Tuning a nanobody against dihydroneopterin aldolase

The target was 7,8-dihydroneopterin aldolase, a folate biosynthesis enzyme, from a Lentisphaerota bacterium. The site combined a strand, loops and helices, with small or nonpolar side chains lying among charged ones.

Target sequence: MAERPLDRIRIRDWDLACLVGVYEEERRAPRTIRVDLTIHLTPADRHDDLARTVDYARLQQAIAEALAATAYRLIESVAERIAAVVLNDTRVAAVTVCVGKPGALPGARTVEVEITRSRENGLT

Starting nanobody: QVQLVESGGGLVQAGGSLRLSCAASGFISKIAYLAWYRQAPGKEREWVAAIRVASDEKKYADSVKGRFTISRDNAKNTVYLQMNSLKPEDTAVYYCYVLSVGQYWGQGTQVTVSA

Co-folded model of the target and the binder:
Amino acid sequence: MAERPLDRIRIRDWDLACLVGVYEEERRAPRTIRVDLTIHLTPADRHDDLARTVDYARLQQAIAEALAATAYRLIESVAERIAAVVLNDTRVAAVTVCVGKPGALPGARTVEVEITRSRENGLT
Amino acid sequence: QVQLVESGGGLVQAGGSLRLSCAASGFISKIAYLAWYRQAPGKEREWVAAIRVASDEKKYADSVKGRFTISRDNAKNTVYLQMNSLKPEDTAVYYCYVLSVGQYWGQGTQVTVSA
């Protein structure tokens, strides 16, 4: 483990439209999912330079584009795809992805999956 | 900022046809999904037809299958809904929907089908 915590970027409460689910009506029209990301950065002196850190605006766009490219059955698969996109940036040491599917269970506000992937443990 | 503008709505007798168009007021990058929805007075908004851009797969609600055709013109950044054999129950405000990085909704165009 690191002797001190890595710097982190957090994206919280990101509502995003995604084609996800096993039922036909879920597969033909997007639904809102909730995405939370915690992105652990490799150590670096960034010199107030965007080129030396994760550009979270471009990352958000890349995630949205990747998810729009196909329909998913499981929110676990959505989480894996998001993690893979984030880990394409070599400045990312690890990412924790939480994907929620609000209203998926009667009486529950949401169902969430949370995964953590790192360069030592993750595949892209 | 970017707005979707629907056109082609109006009053038509049952059995008639209308062609709806939807154009963006500016550039929308990497469009993934295009759809038409509709909302009749006192009812919830209803999905009508959609295109998944990557696969060009088109899908339709059962209530319109065989009568409506969704299409697009990539060069003009425009989506269409050809509505044939219209019925009074097709009366609604029709909304264009575009999914890219974000979601875009049009303001709607009224379609009224008289008996």

Residues are numbered sequentially along each chain, without an antibody numbering scheme. Nothing was measured: all structures and binding effects were computational predictions.

At the start, the binder's Y33, framework W47, K59 and Y97 gathered around the target's R28–P30 stretch. Its K30, A32, R52 and V101 lay along the target's Q61–T70 region, while L99 and Q103 reached the target's A17. Each trial changed the incumbent, the best design so far. Substitutions always refer to the binder.

1. R52V+A54T+Y97P was predicted to bind far worse. In CDR2, R52 had rested on the target's L19 and T70, and A54 had grazed A69. In CDR3, Y97 had covered the target's P30. The variant could not be placed reliably. Valine has less reach than arginine, and proline removes both a ring and a backbone hydrogen-bond donor, so there were several possible causes.

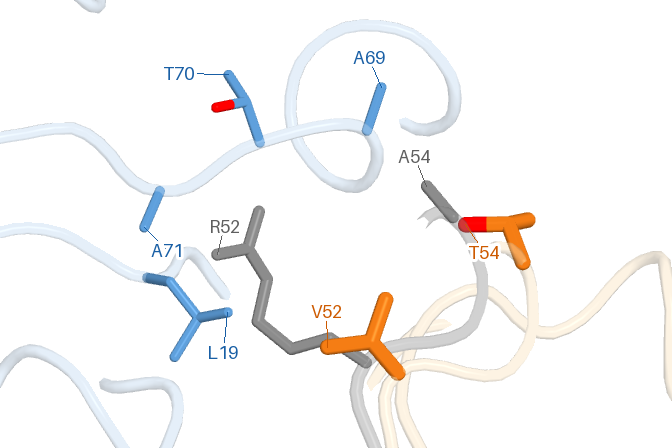
R52V and A54T overlaid on the earlier pose near target L19, A69 and T70, with old side chains gray, new ones orange and target residues blue. Only one of the repeated predictions is pictured each time, with dashes for its possible hydrogen bonds; some don't hold up in repeat predictions, and the text doesn't count them.

2. With K30D+Y33F in CDR1, the modelled complex was much less stable. K30 had lain against the target's E65, while Y33 had touched L19, A29 and P30 and hydrogen-bonded to the R28 backbone. No dependable pose emerged. Aspartate might have repelled E65, and phenylalanine lacks the hydroxyl that probably made that bond.

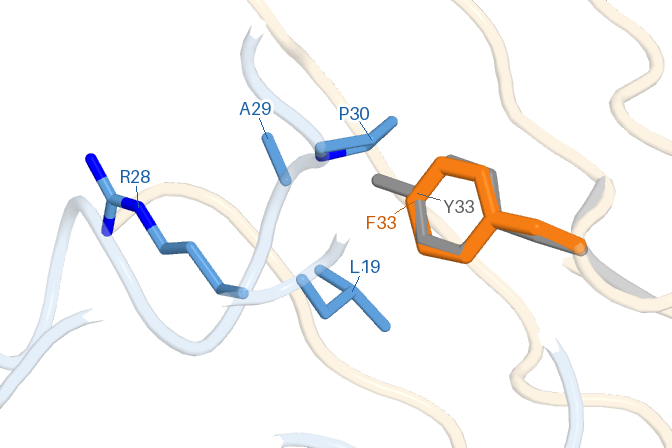
Y33F overlaid on the earlier pose, with target L19, R28, A29 and P30.

3. Once K30L+Y97P+S100R was introduced, the binder was expected to hold far more loosely. Its position became uncertain. Leucine removed a positive charge beside the target's E65, proline again replaced the ring on P30, and a bulky arginine entered CDR3 where serine had made no lasting contact. Their effects could not be separated.

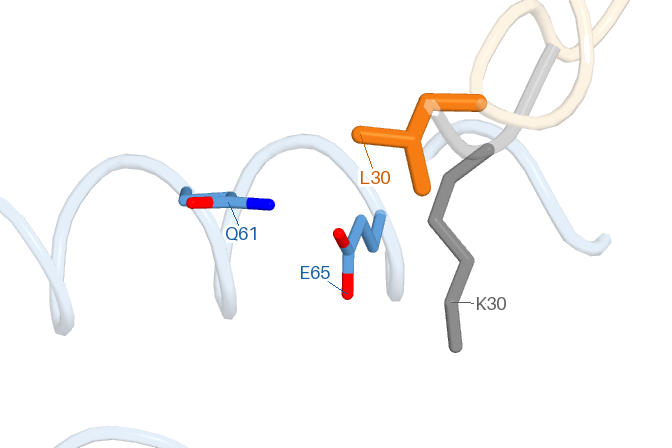
K30L overlaid on the earlier pose, with target Q61 and E65.

4. S29G+Y33L gave much weaker predicted binding than the incumbent. The binder's S29 had only brushed the target's Q61, whereas Y33 had touched several residues. No convincing arrangement replaced those contacts. Losing tyrosine's ring and hydroxyl seemed the likelier cause, though glycine could also have loosened CDR1.

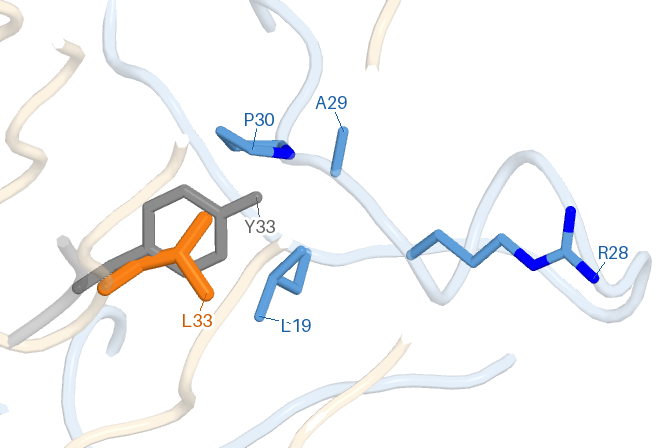
Y33L with target L19, R28, A29 and P30.

5. With K30R+S100R in place, the binder was modelled as binding far worse. Arginine preserved K30's positive charge near the target's E65, yet the pose was unreliable. S100R, shared with trial 3, might have crowded CDR3, but the old contacts offered no clear explanation.

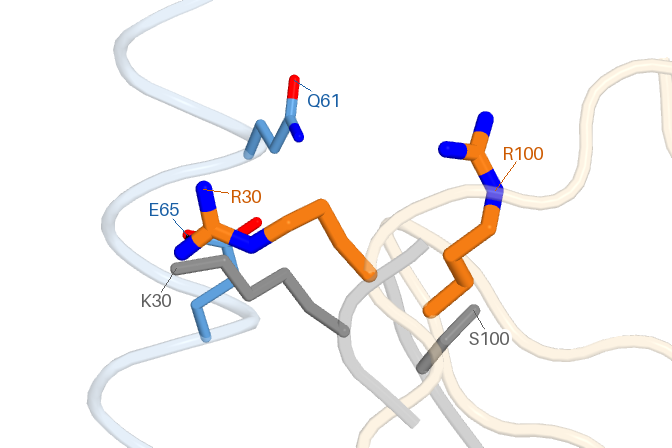
K30R and S100R with target Q61 and E65.

6. Next came A54Q+Y97F, a far looser binder by prediction. Phenylalanine kept the kind of ring that had lain on the target's P30, while glutamine added bulk where A54 had skimmed A69. The binder found no well-defined placement. Either Y97's hydroxyl mattered or position 54 had little room, or both.

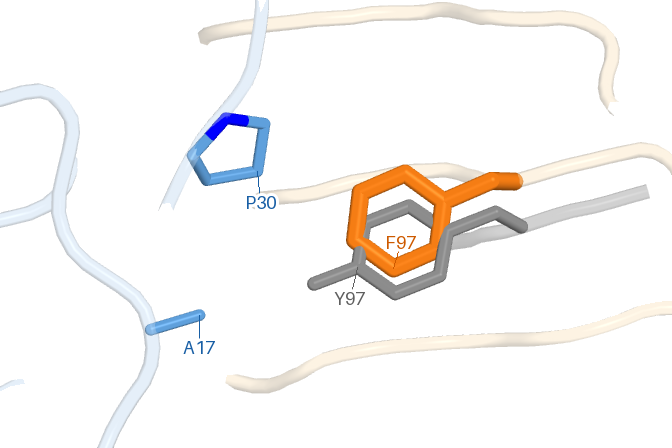
Y97F with target A17 and P30.

7. For V101T, the computed verdict was better. Valine in CDR3 had leaned on the target's Q61, and threonine instead met E65, one helical turn along. Threonine keeps valine's branched shape but trades a methyl for a hydroxyl, which plausibly suited this polar helix face. This variant became the incumbent.

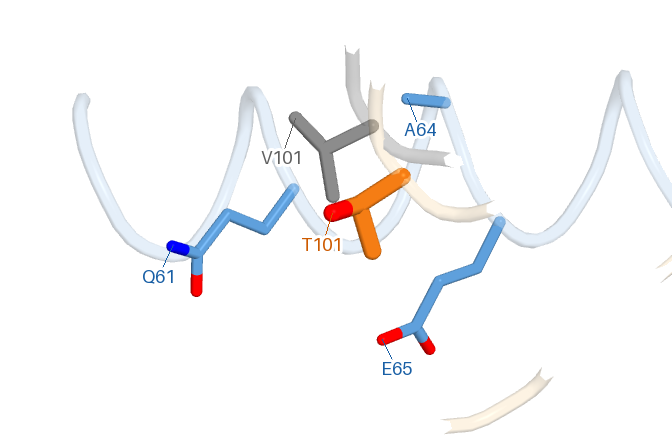
V101T with target Q61, A64 and E65.

8. Adding I31R+K58I made the predicted complex much more stable. In CDR1, I31 had made no persistent contact, but arginine reached the target's E65 and A69. Position 58 in CDR2 stayed clear of the target throughout. The binder's S29 gained a hydrogen bond to E65, S100 bonded to it backbone to backbone, and L99 regained contact with A17. Meanwhile, K30 lost its contact and salt bridge with E65, and A32 left A68. Arginine's reach and charge probably helped reseat the loops, though it was not tested alone. Both substitutions were carried forward.

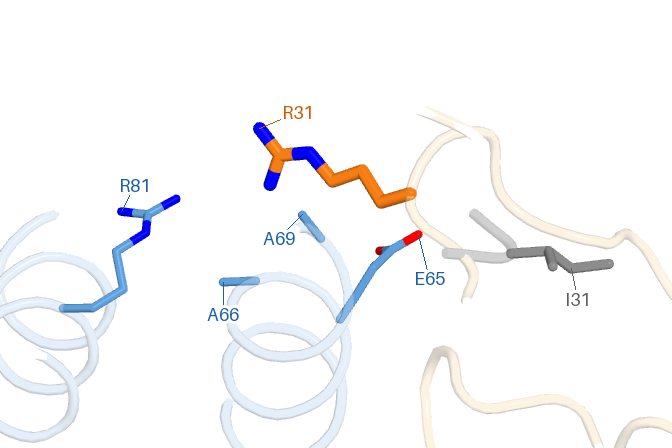
I31R, with the old binder overlaid on the new pose, near target E65, A66, A69 and R81.

9. Once it carried Y33R+L99T+G102R, the binder was predicted to grip far more loosely. Y33 had been touching the target's L19, R28 and P30, L99 had covered A17, P30 and A68, and G102 had barely reached A64. The variant had no trustworthy pose. Charged and polar replacements probably suited this largely nonpolar patch poorly, and an arginine at 102 might have lacked space.

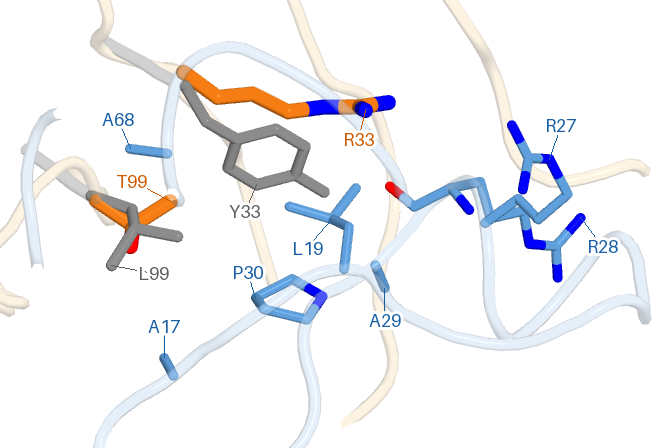
Y33R and L99T overlaid on the earlier pose, with target A17, L19, R27–P30 and A68.

10. R31K+Y33I bound much more weakly than the incumbent in the prediction. Lysine retained the charge with which R31 had faced the target's E65, but not its broad, flat tip. Isoleucine offered nonpolar bulk for L19 and P30, but no side-chain bond to the R28 backbone. Placement was again uncertain, adding to the suspicion that position 33 needed tyrosine.

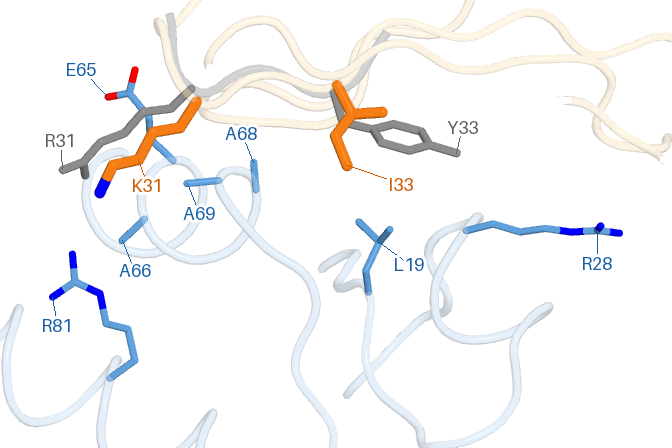
R31K and Y33I overlaid on the earlier pose, with target L19, R28, E65, A68 and A69 among those drawn.

11. With K59R+Y97S+L99P, modelled binding was far worse. In CDR2, K59 had formed a salt bridge with the target's E24 and rested on R28, roles arginine could in principle fill. The other substitutions shrank both CDR3 side chains touching P30, and proline could have distorted the backbone. Those seemed likelier reasons why no credible pose remained.

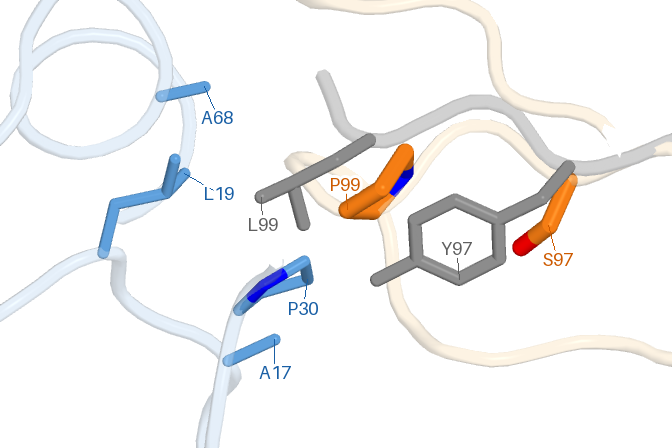
L99P and Y97S overlaid on the earlier pose, with target A17, L19, P30 and A68.

12. The combination S29M+R52F+Q103E was a tighter predicted binder than the incumbent. R52, by then hydrogen-bonded to the target's R27 backbone, gave way to a ring nestled against L19, A69, T70 and A71. M29 gave up serine's bond to E65 and made no regular contact, E103 touched A17 as glutamine had, and L99 slipped off P30. Covering a mostly nonpolar patch with phenylalanine was the most plausible gain, although not an isolated one. All three were kept.

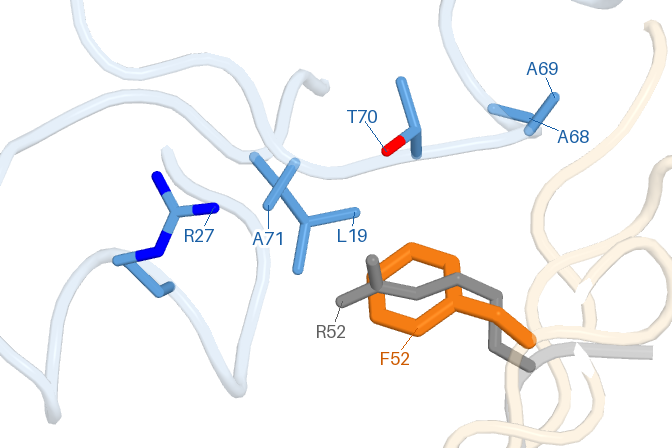
R52F with target L19, R27 and A68–A71.

13. For K30R+K59Y, the prediction was about the same binding. Neither lysine nor arginine at 30 held a contact in this design. Y59 still lay on the target's R28 but lost the E24 salt bridge, and the binder's W47 lost a hydrogen bond it had acquired to the R28 backbone. Tolerance of K30R here pointed toward S100R in trial 5, though the surroundings had changed. The incumbent stayed.

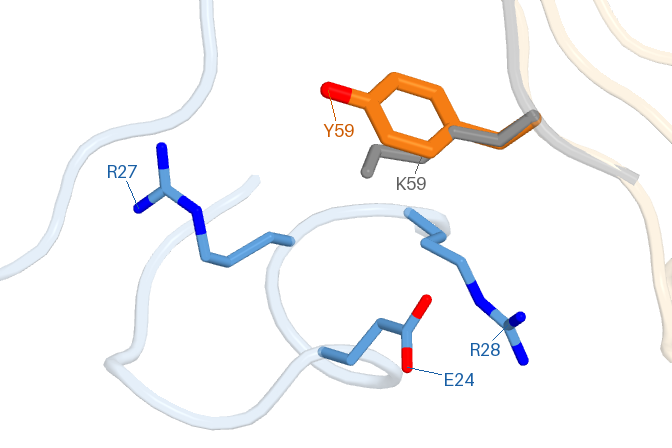
K59Y with target E24, R27 and R28.

14. With V53A+D56G, the complex was computed to be about as stable as before. Neither CDR2 position engaged the target before or after. The binder's R31 lost contact with A69 but also moved away from the target's similarly charged R81, changes that might have cancelled out. Neither substitution was retained.

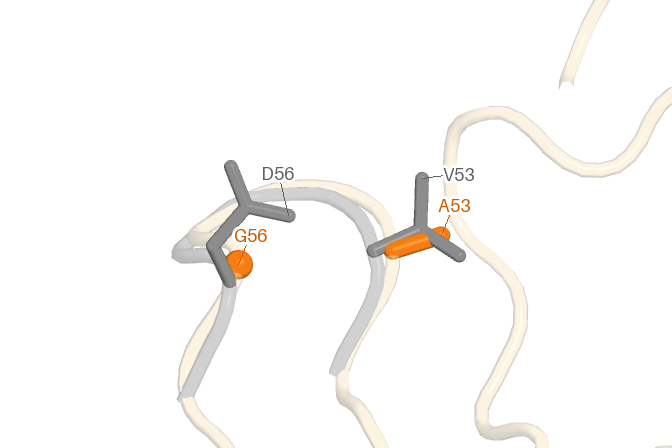
V53A and D56G, with no target residue close enough to be drawn.

15. Given K59Y alone, the binder was expected to hold much as before. The E24 salt bridge and W47's bond to the target's R28 backbone again disappeared, while contact with R28 survived. Perhaps tyrosine's ring against arginine compensated, or the salt bridge had contributed little. Lysine remained.

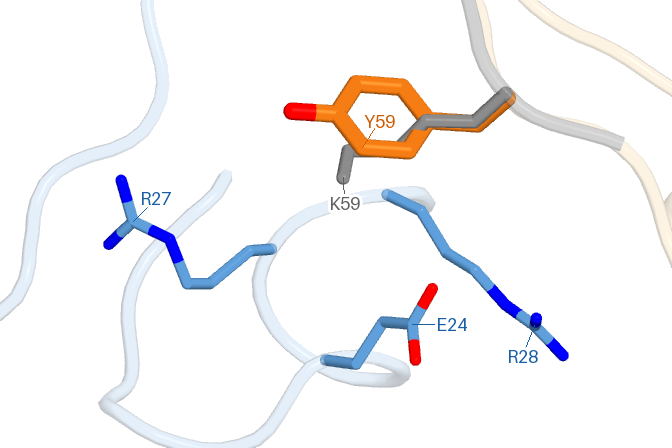
K59Y with target E24, R27 and R28.

16. R31G+Y33L+T101S produced far weaker predicted binding. R31 had been resting on the target's A69 and bonding to it backbone to backbone, Y33 had held the R28 backbone, and T101 had returned to Q61. The variant could not be positioned with confidence. Trimming all three side chains probably removed too much contact surface.

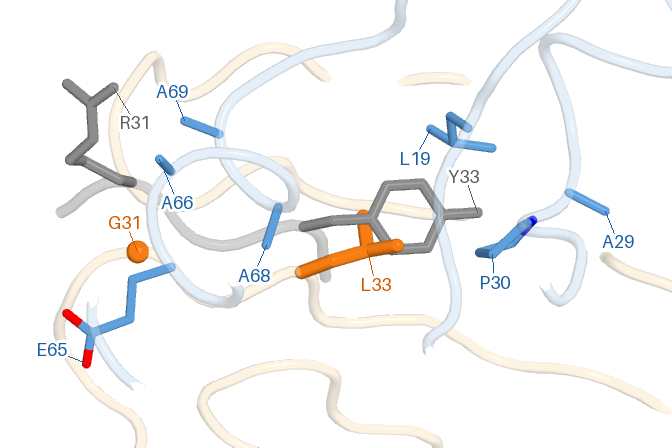
Y33L and R31G with target L19, A29, P30, E65, A66, A68 and A69.

17. With Y33K+E103F in place, the binder was predicted to bind far worse. Lysine replaced the ring against the target's L19 and P30 with a flexible, positive chain near R28. Phenylalanine added bulk where E103 had met A17. No reliable pose resulted, as with every other variant lacking Y33.

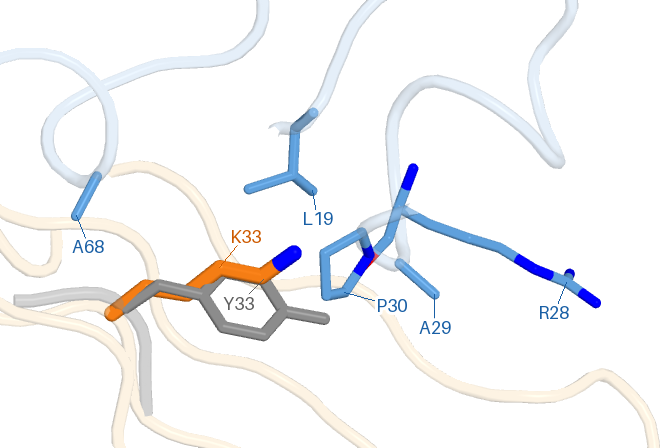
Y33K overlaid on the earlier pose, with target L19, R28, A29, P30 and A68.

The best design came from trial 12 and carried S29M+I31R+R52F+K58I+V101T+Q103E. It was predicted to bind far better than the starting nanobody, with a confidently modelled interface.

Final nanobody: QVQLVESGGGLVQAGGSLRLSCAASGFIMKRAYLAWYRQAPGKEREWVAAIFVASDEIKYADSVKGRFTISRDNAKNTVYLQMNSLKPEDTAVYYCYVLSTGEYWGQGTQVTVSA

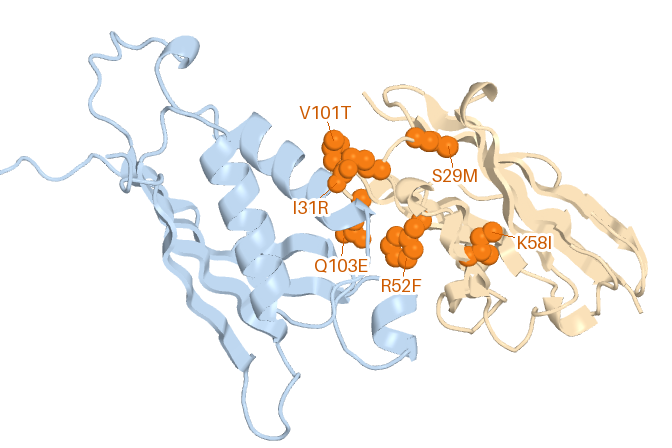
The final complex, with the target pale blue, the binder pale orange and side chains that differ from the start as orange spheres.

The predictions favored aromatic and nonpolar cover for the target's strand and loops. The binder's Y33 lay on L19 and P30 while bonding to the R28 backbone, supported by W47 on R28 and A29, Y97 on P30, and L99 on A17 and A68. F52 covered L19 and A69–A71. Along the target's Q61–A69 helix, the predictions favored polar residues: a long arginine at 31, a small serine at 100 and threonine at 101, the only gain traced to a single substitution. Position 59 accepted lysine or tyrosine against R28, and position 103 touched A17 as either glutamine or glutamate.

The predictions argued against replacing Y33 or Y97, even with phenylalanine, against shrinking R31 or L99, and against arginine at 100. Each warning rested on variants with several substitutions, but the most repeated was to keep the tyrosine at 33.